# A minibinder for a bacterial dienelactone hydrolase domain-containing protein

Target, a bacterial dienelactone hydrolase domain-containing protein: MRQIQNLLINGLHGRPVITDVYYHQTGKPKPVVVFSHGFKGFKDWGAWHLVAQQFAGAGFVFALFNFSYNGTTLEKPDEFADLEAFGNNNYSIELDDLGVVIDHLLNSNGIVPESEIDTRKLFLCGHSRGGGLTILKAREDRRVTGIATWAGVCSYHRHISQGNAVEEWRKKGVVYIQNARTQQQMPLYFQLYENTMQNMNRLHIEEAAKSLQCPLLIVHGTADPVVLYEEAEMLHQWQPDSQLLPIPDANHVFGMRHPWTGNELPPHAQTMTNATIDFFKNLP

Starting minibinder: MIEKILERLEKYLPPKKLEQVKKLAEENKDIEDFFDAVYDKFGDAGVNIEKYNKDGNEDYTITFFV

Predicted structure:
């Protein structure tokens, strides 16, 4: 199995998009899957590497990356060592980052030889916030031929528009969330709200889902307290041709945690992975 | 104090998420225990709990980010 780690891809916003790629060198064109991590996530979180290995073993070129403003660094790819970047992130930056990763992978001069890539079979998957990005990207990029969401959000603007809290955020310019694992105070600058509202046409997940031109698999835990299962039902309602796969009793992370020890996925994450592999393999 | 927080959340939270927060409030009558339970339950999200002082009265907001 070929593993490329910490490839530097130039971003559009002054920071690199650090990318890993997993595949078997077969000399045969293979479909491409690009994974987008969620909020307070990163490519080396939990067991994403085991997910990547299973996709590669199933005959995909699998890429996952750190969003350029996710707060990690090349030197510390699993720590939030750059909180200013974290605070200056927004959904437009992340959507652009996903685009530059796709562009790199499908380029004949990209890190994966063109003999290993079937450019007609580009799939996206995303976890949580990253699920929304897969839907939005599939609307704006005709190269995308199928997508899956894993505990994906159905909206960005509804999650950041919480009544009088917006006016305090505007006044102070920042709110802080606690990272319970690290005890860090994580900034969210008000530019996140402003960018979201100013770019609603591009960032409107509901409208993207309604107009989607490719197959969609929606995988969601019924016991998810972070992104309620009802958000998966909304996505399915907006795109009735989608497949909705509930995982009974699964939580937001499908039983994963960070760090992850061992070489096996937990049962819910294994179900998610198997279902997504089967879904993409059965697409024309 | 907790009741006031729940009344504000009712205006913005989806009913099922509000039900989960109300259950934590029933199980944790002390305000600090309640906040700890919110962080524990929703720790995979961004949770902001912010204290206000208004005319000598203590008040709080709880915000959830994704």
């Amino acid at each position: 199995m070929r593993q490329i780690q910490n490839l530097l891809i130039n971003g559009l916003h002054g920071r690199p998009v650090i990318t890993d790629v997993y595949y078997h060198q077969t000399g045969k064109p293979k479909p491409v899957v690009v994974f987008s991590h969620g909020f307070k996530g990163f490519k080396d979180w939990g067991a994403w590497h085991l997910v990547a290995q299973q996709f590669a073993g199933a005959g995909f070129v699998f890429a996952l990356f750190n969003f350029s403003y996710n707060g990690t660094t090349l030197e510390k790819p699993d720590e939030f060592a750059d909180l200013e970047a974290f605070g200056n992130n927004n959904y437009s930056i992340e959507l652009d980052d996903l685009g530059v990763v796709i562009d790199h992978l499908l380029n004949s001069n990209g890190i994966v030889p063109e003999s290993e890539i079937d450019t007609r079979k580009l799939f996206l998957c995303g976890h949580s916030r990253g699920g929304g990005l897969t839907i939005l990207k599939a609307r704006e990029d005709r190269r995308v031929t199928g997508i899956a969401t894993w505990a994906g959000v159905c909206s960005y603007h509804r999650h950041i528009s919480q009544g009088n809290a917006v006016e305090e955020w505007r006044k102070k310019g920042v709110v802080y969330i606690q990272n319970a694992r690290t005890q860090q105070q994580m900034p969210l600058y008000f530019q996140l709200y402003e960018n979201t509202m100013q770019n609603m046409n591009r960032l409107h997940i509901e409208e993207a889902a309604k107009s989607l031109q490719c197959p969609l698999l929606i995988v969601h835990g019924t016991a998810d307290p972070v992104v309620l299962y009802e958000e998966a039902e909304m996505l399915h309602q907006w795109q009735p041709d989608s497949q909705l796969l509930p995982i009974p009793d699964a939580n937001h992370v499908f039983g994963m945690r960070h760090p992850w020890t061992g070489n096996e996925l937990p049962p819910h994450a294994q179900t998610m992975t198997n279902a997504t592999i089967d879904f993409f393999k059965n697409l024309p | 104090m907790i009741e006031k927080i729940l009344e504000r959340l009712e205006k913005y939270l989806p009913p099922k998420k509000l039900e989960q927060v109300k259950k934590l409030a029933e199980e944790n009558k002390d305000i600090e225990d309640f906040f700890d339970a919110v962080y524990d339950k929703f720790g995979d999200a961004g949770v902001n709990i912010e204290k206000y002082n208004k005319d000598g009265n203590e008040d709080y907001t709880i915000t959830f980010f994704v």

Binding was never measured; all structures and effects described here were predicted by computation.

1. G46W seemed to diminish predicted affinity and was dropped. The binder's Gly46, in its first strand, had lain at the edge of contact with target Phe39, Lys40 and Ile177. With tryptophan, no reliable binding pose emerged, suggesting that there was too little room for an indole ring.

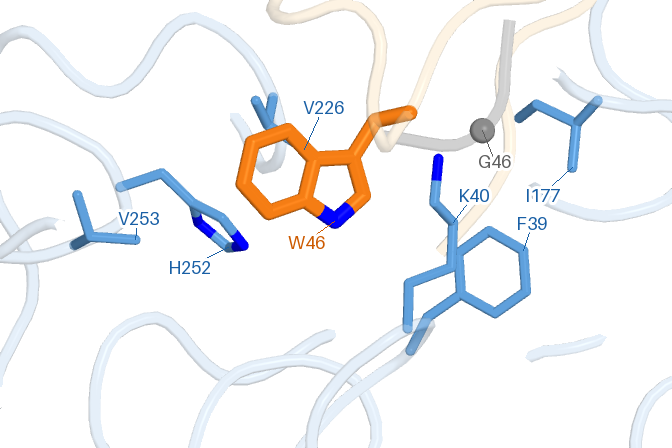
G46W (old side chain gray, new orange) with target residues in blue, including Phe39, Lys40 and Ile177. Dashes in these pictures mark polar contacts in a single prediction; the text goes by what most predictions agree on, which may be fewer bonds.

2. The computed effect of K17V on binding was negative. From the second helix, the binder's Lys17 had hydrogen-bonded to the backbone of target Val226 and rested against Leu228. Valine has neither the reach nor the donor group for that bond, which may explain why the variant's placement was uncertain.

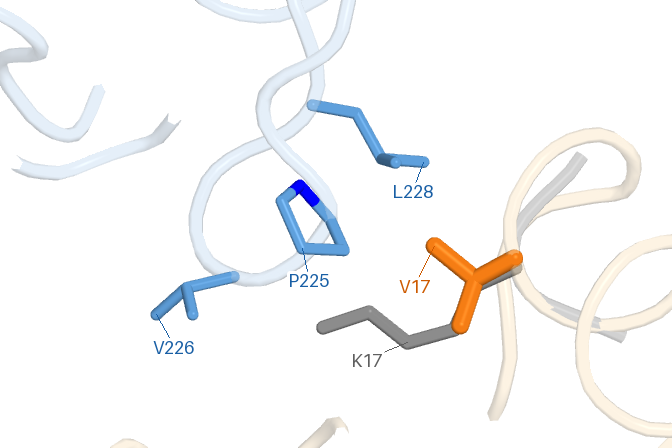
K17V, laid onto the earlier design's pose, with target Pro225, Val226 and Leu228.

3. The F65L variant was expected to bind less tightly than the current lead. Phe65, in the binder's second strand, had nestled among target Phe39, Ile160, Trp169, Val175, Ile177 and Leu188. The leucine variant could not be placed with confidence; its smaller side chain probably filled this hydrophobic pocket poorly.

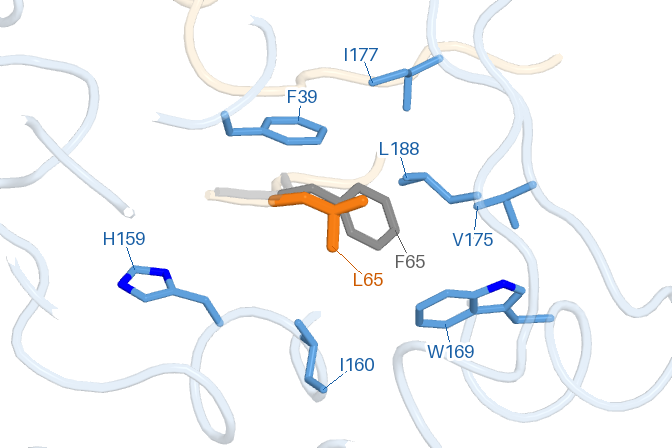
F65L with target residues including Phe39, Ile160, Trp169 and Leu188.

4. Y39F appeared to lower modelled affinity. Tyr39, in the binder's third helix, had made no persistent contact with the target, yet removing its hydroxyl left the complex without a dependable pose. The contacts offered no explanation.

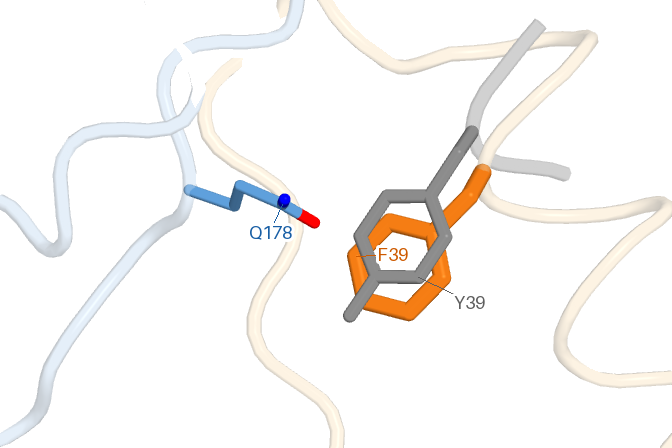
Y39F with target Gln178.

5. The predicted effect of N48A was positive, and the variant became the current lead. In the binder's first strand, Asn48 had hydrogen-bonded to the backbone of target Tyr176; alanine lay against Val175 instead. Binder Glu50 took over the bond to Tyr176 and also met Val175, while binder Lys51 gained a backbone hydrogen bond to target Lys172. The smaller residue may have let the strand settle more favorably, outweighing lost packing of binder Thr63 on target Gln162 and binder Phe65 on target Ile177.

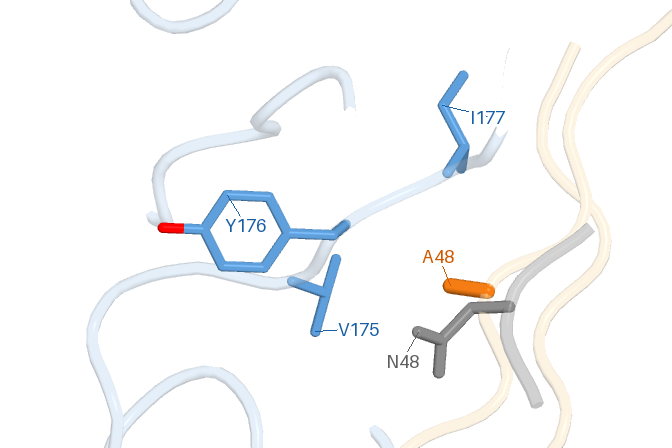
N48A with target Val175, Tyr176 and Ile177.

6. The I49S variant was predicted to bind far less tightly than the current lead. The binder's Ile49 had only grazed target Tyr176, and serine made no lasting contact, although binder Phe65 regained target Ile177. So small a difference at the interface hardly explained the loss. Isoleucine favors strands and may have supported the binder's own fold.

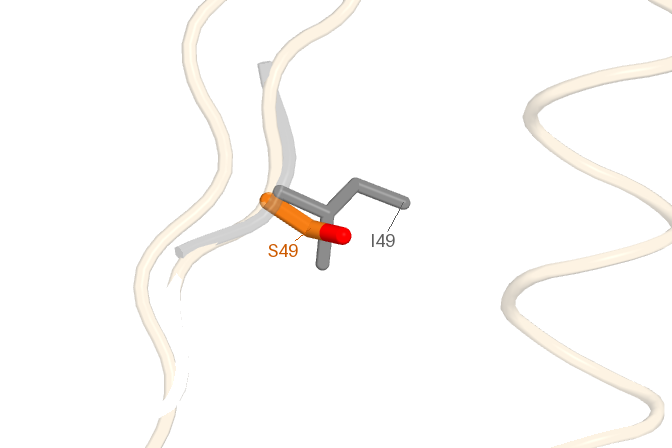
I49S, with no target residue near enough to be drawn.

7. Y52F seemed to leave computed affinity intact and was not retained. The binder's Tyr52, in the first strand, had hydrogen-bonded to target Asn164 and leaned on Glu168. Phenylalanine lost the bond and scarcely reached Glu168. Binder Thr61 also lost its packing on Asn164, while binder Phe65 recovered target Ile177. The hydroxyl was apparently dispensable, or its loss was offset.

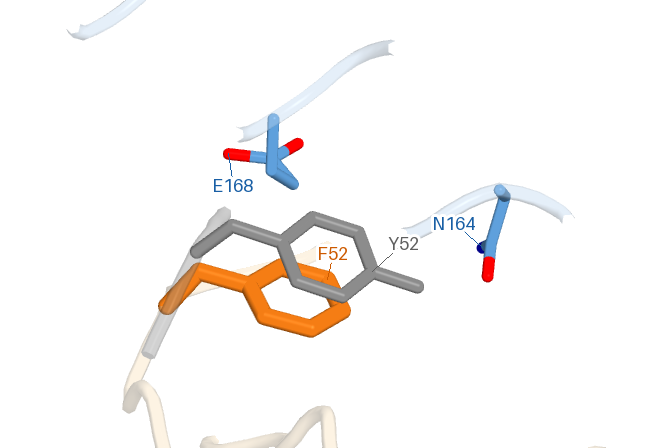
Y52F with target Asn164 and Glu168.

8. The modelled effect of T63A was favorable, and the change was carried forward. Thr63, in the binder's second strand, had brushed target His159, Gln162 and Ala165; alanine brushed only the last two. Elsewhere, binder Lys41 came to rest on target Pro225. Trimming a poorly engaged polar group may have eased the fit, though the local contacts said little.

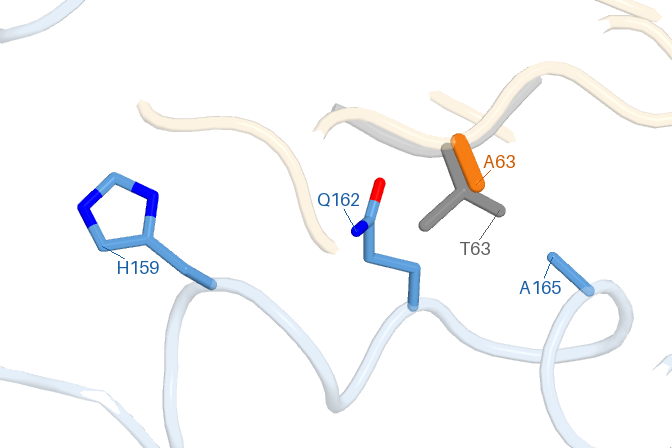
T63A with target His159, Gln162 and Ala165.

9. The Q20M variant was expected to bind more tightly than the current lead, and replaced it. In the binder's second helix, Gln20 had only skimmed target Pro225 and Leu228, whereas methionine packed against Pro225. A flexible nonpolar chain plausibly suited the proline ring better than an amide did.

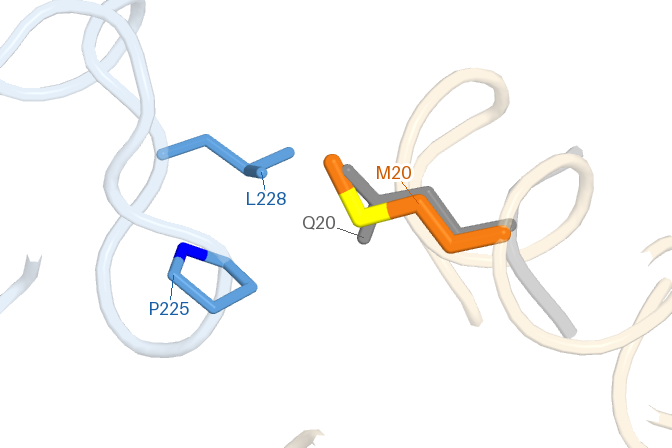
Q20M with target Pro225 and Leu228.

10. Y12E appeared to preserve predicted affinity and was not adopted. Tyr12, in the binder's first helix, had covered target Gln162 and Gly163; glutamate kept only Gln162. Binder Val66 gained packing on target Arg129 and Val227, while binder Tyr52 lost its hydrogen bond to target Asn164. These shifts may have balanced out.

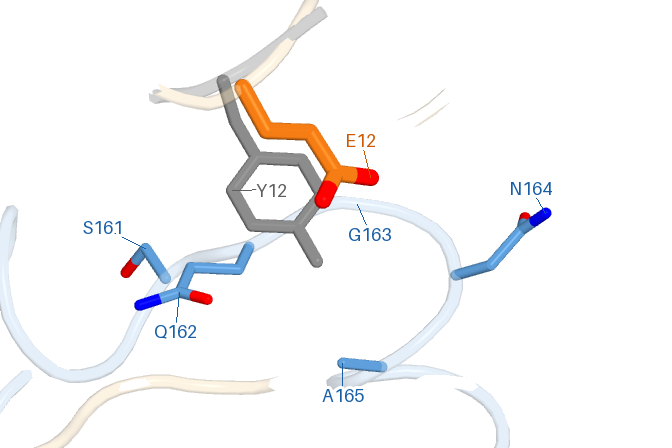
Y12E with target Ser161 through Ala165.

11. The computed effect of K29P+Y39R was positive, and both changes entered the current lead. Binder position 29, in a loop, had no stable target contact as either lysine or proline. Binder Tyr39 had by now come to lie against target Gln178, which arginine touched only lightly. Proline can stiffen a loop and arginine suits an exposed helix, but the contacts did not account for the gain, and neither change could be credited alone.

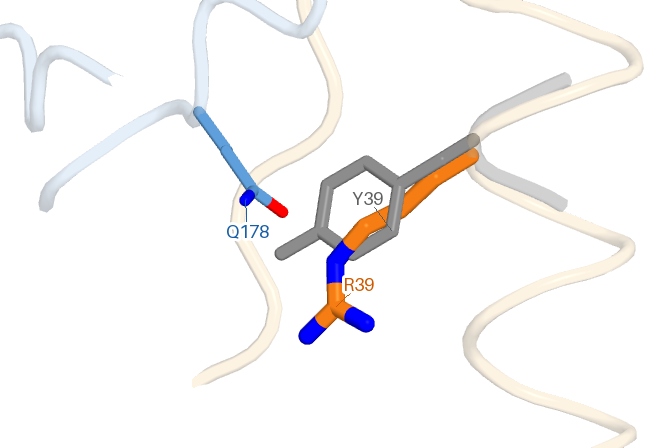
Y39R with target Gln178.

12. The A48I variant was predicted to bind less tightly than the current lead. Isoleucine kept alanine's contact with target Val175 and added Ile177, while binder Lys17 and Ala63 gained packing on target Leu228 and Gln162, respectively. However, binder Glu50 lost its bond to the target's Tyr176 backbone, binder Phe65 lost target Val175, and binder Asp44 lost target His252. Like the original asparagine, a side chain larger than alanine seemed to keep Glu50 from that bond.

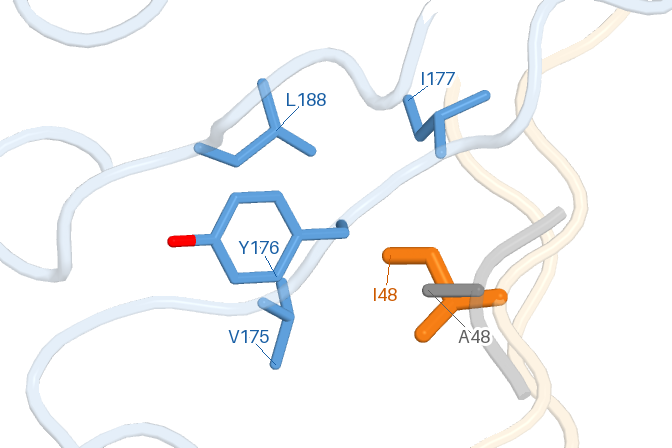
A48I with target Val175, Tyr176, Ile177 and Leu188.

13. F64H seemed to reduce modelled affinity sharply. Both residues, in the binder's second strand, formed the same backbone hydrogen bond to target Gln162, so the contacts left the loss unexplained. Phenylalanine may have provided hydrophobic packing within the binder that the more polar histidine could not.

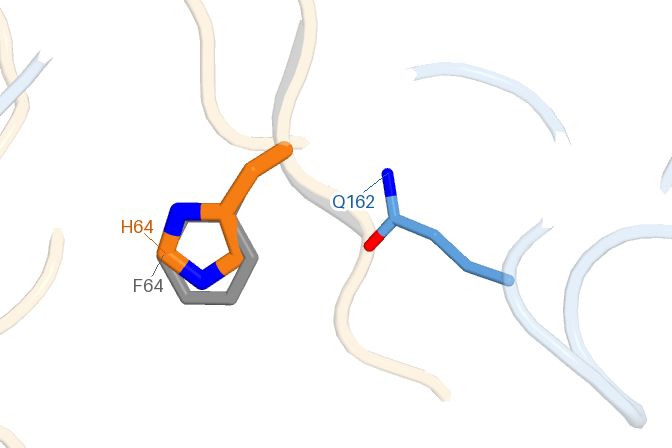
F64H with target Gln162.

14. The predicted effect of R8K was neutral, and Arg8 stayed. From the binder's first helix, either side chain only just reached target Asn164. Exchanging one long cation for another at the rim probably disturbed little.

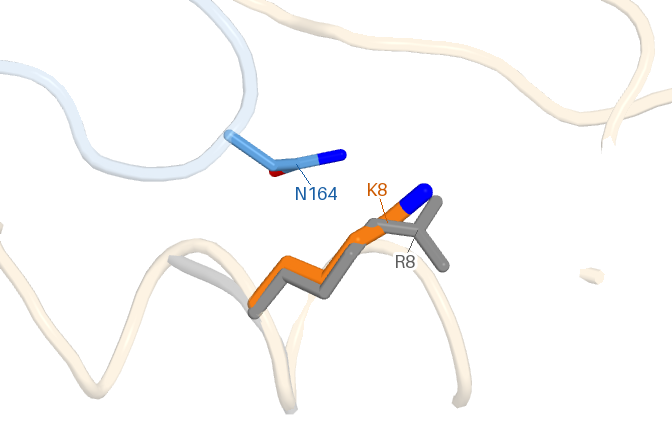
R8K with target Asn164.

15. The Y12W variant was expected to bind about as well as the current lead, which kept its tyrosine. Binder Tyr12 had rested on target Gln162 and Gly163; tryptophan rested on Ser161 and Gln162. Since glutamate had also been tolerated, this position appeared undemanding about size and charge.

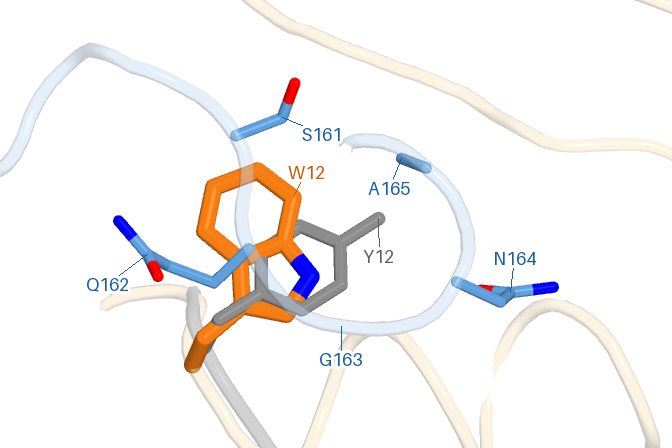
Y12W with target Ser161 through Ala165.

16. G43D appeared to leave computed affinity unchanged and was not kept. In a binder loop, aspartate preserved glycine's backbone hydrogen bond to target Lys40 and added a salt bridge to it. The cost of desolvating the charges, or of losing glycine's backbone freedom, may have cancelled any benefit.

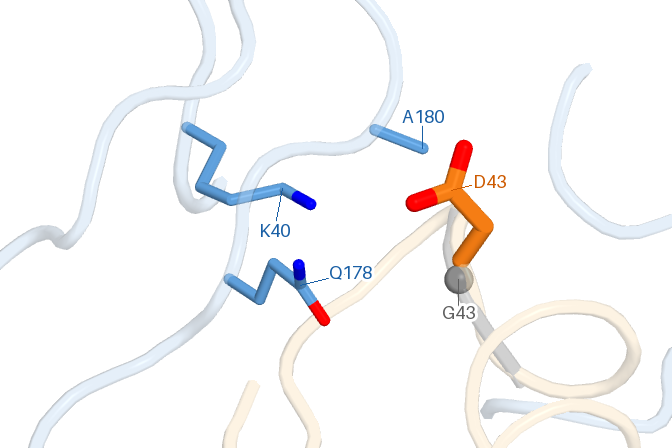
G43D with target Lys40, Gln178 and Ala180.

The best design, reached in variant 11, carried Q20M+K29P+Y39R+N48A+T63A. It had a confidently modelled interface and was predicted to bind far better than the starting design.

Final minibinder: MIEKILERLEKYLPPKKLEMVKKLAEENPDIEDFFDAVRDKFGDAGVAIEKYNKDGNEDYTIAFFV

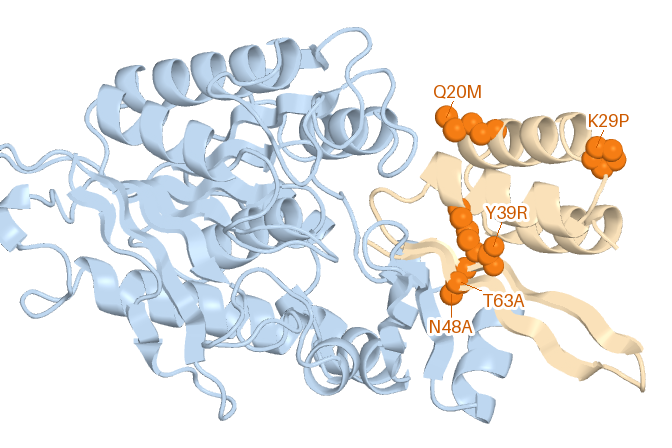
The final complex, with the target pale blue, the binder pale orange and the changed side chains as orange spheres.

Against this target, the predictions favored phenylalanine at binder position 65, in the pocket of target Phe39, Trp169, Val175 and Leu188. They favored small residues at binder positions 46, 48 and 63, with Ala48 on target Val175 and binder Glu50 bonded to the target's Tyr176 backbone. Along the target's Pro225 loop, they favored nonpolar Met20 and hydrogen-bonding Lys17 from the binder. Binder Val66 hydrogen-bonded through its backbone to target Tyr91 and Arg129, and binder Lys16 paired with target Glu230, but neither was varied.

Binder positions 8, 12, 43 and 52 tolerated the changes tried, and Pro29 and Arg39 were favored as a pair. The predictions argued against bulk at binder positions 46 and 48, valine at 17, leucine at 65, phenylalanine at 39 and, most strongly, polar replacements for Ile49 and Phe64, although those side chains had little direct contact with the target.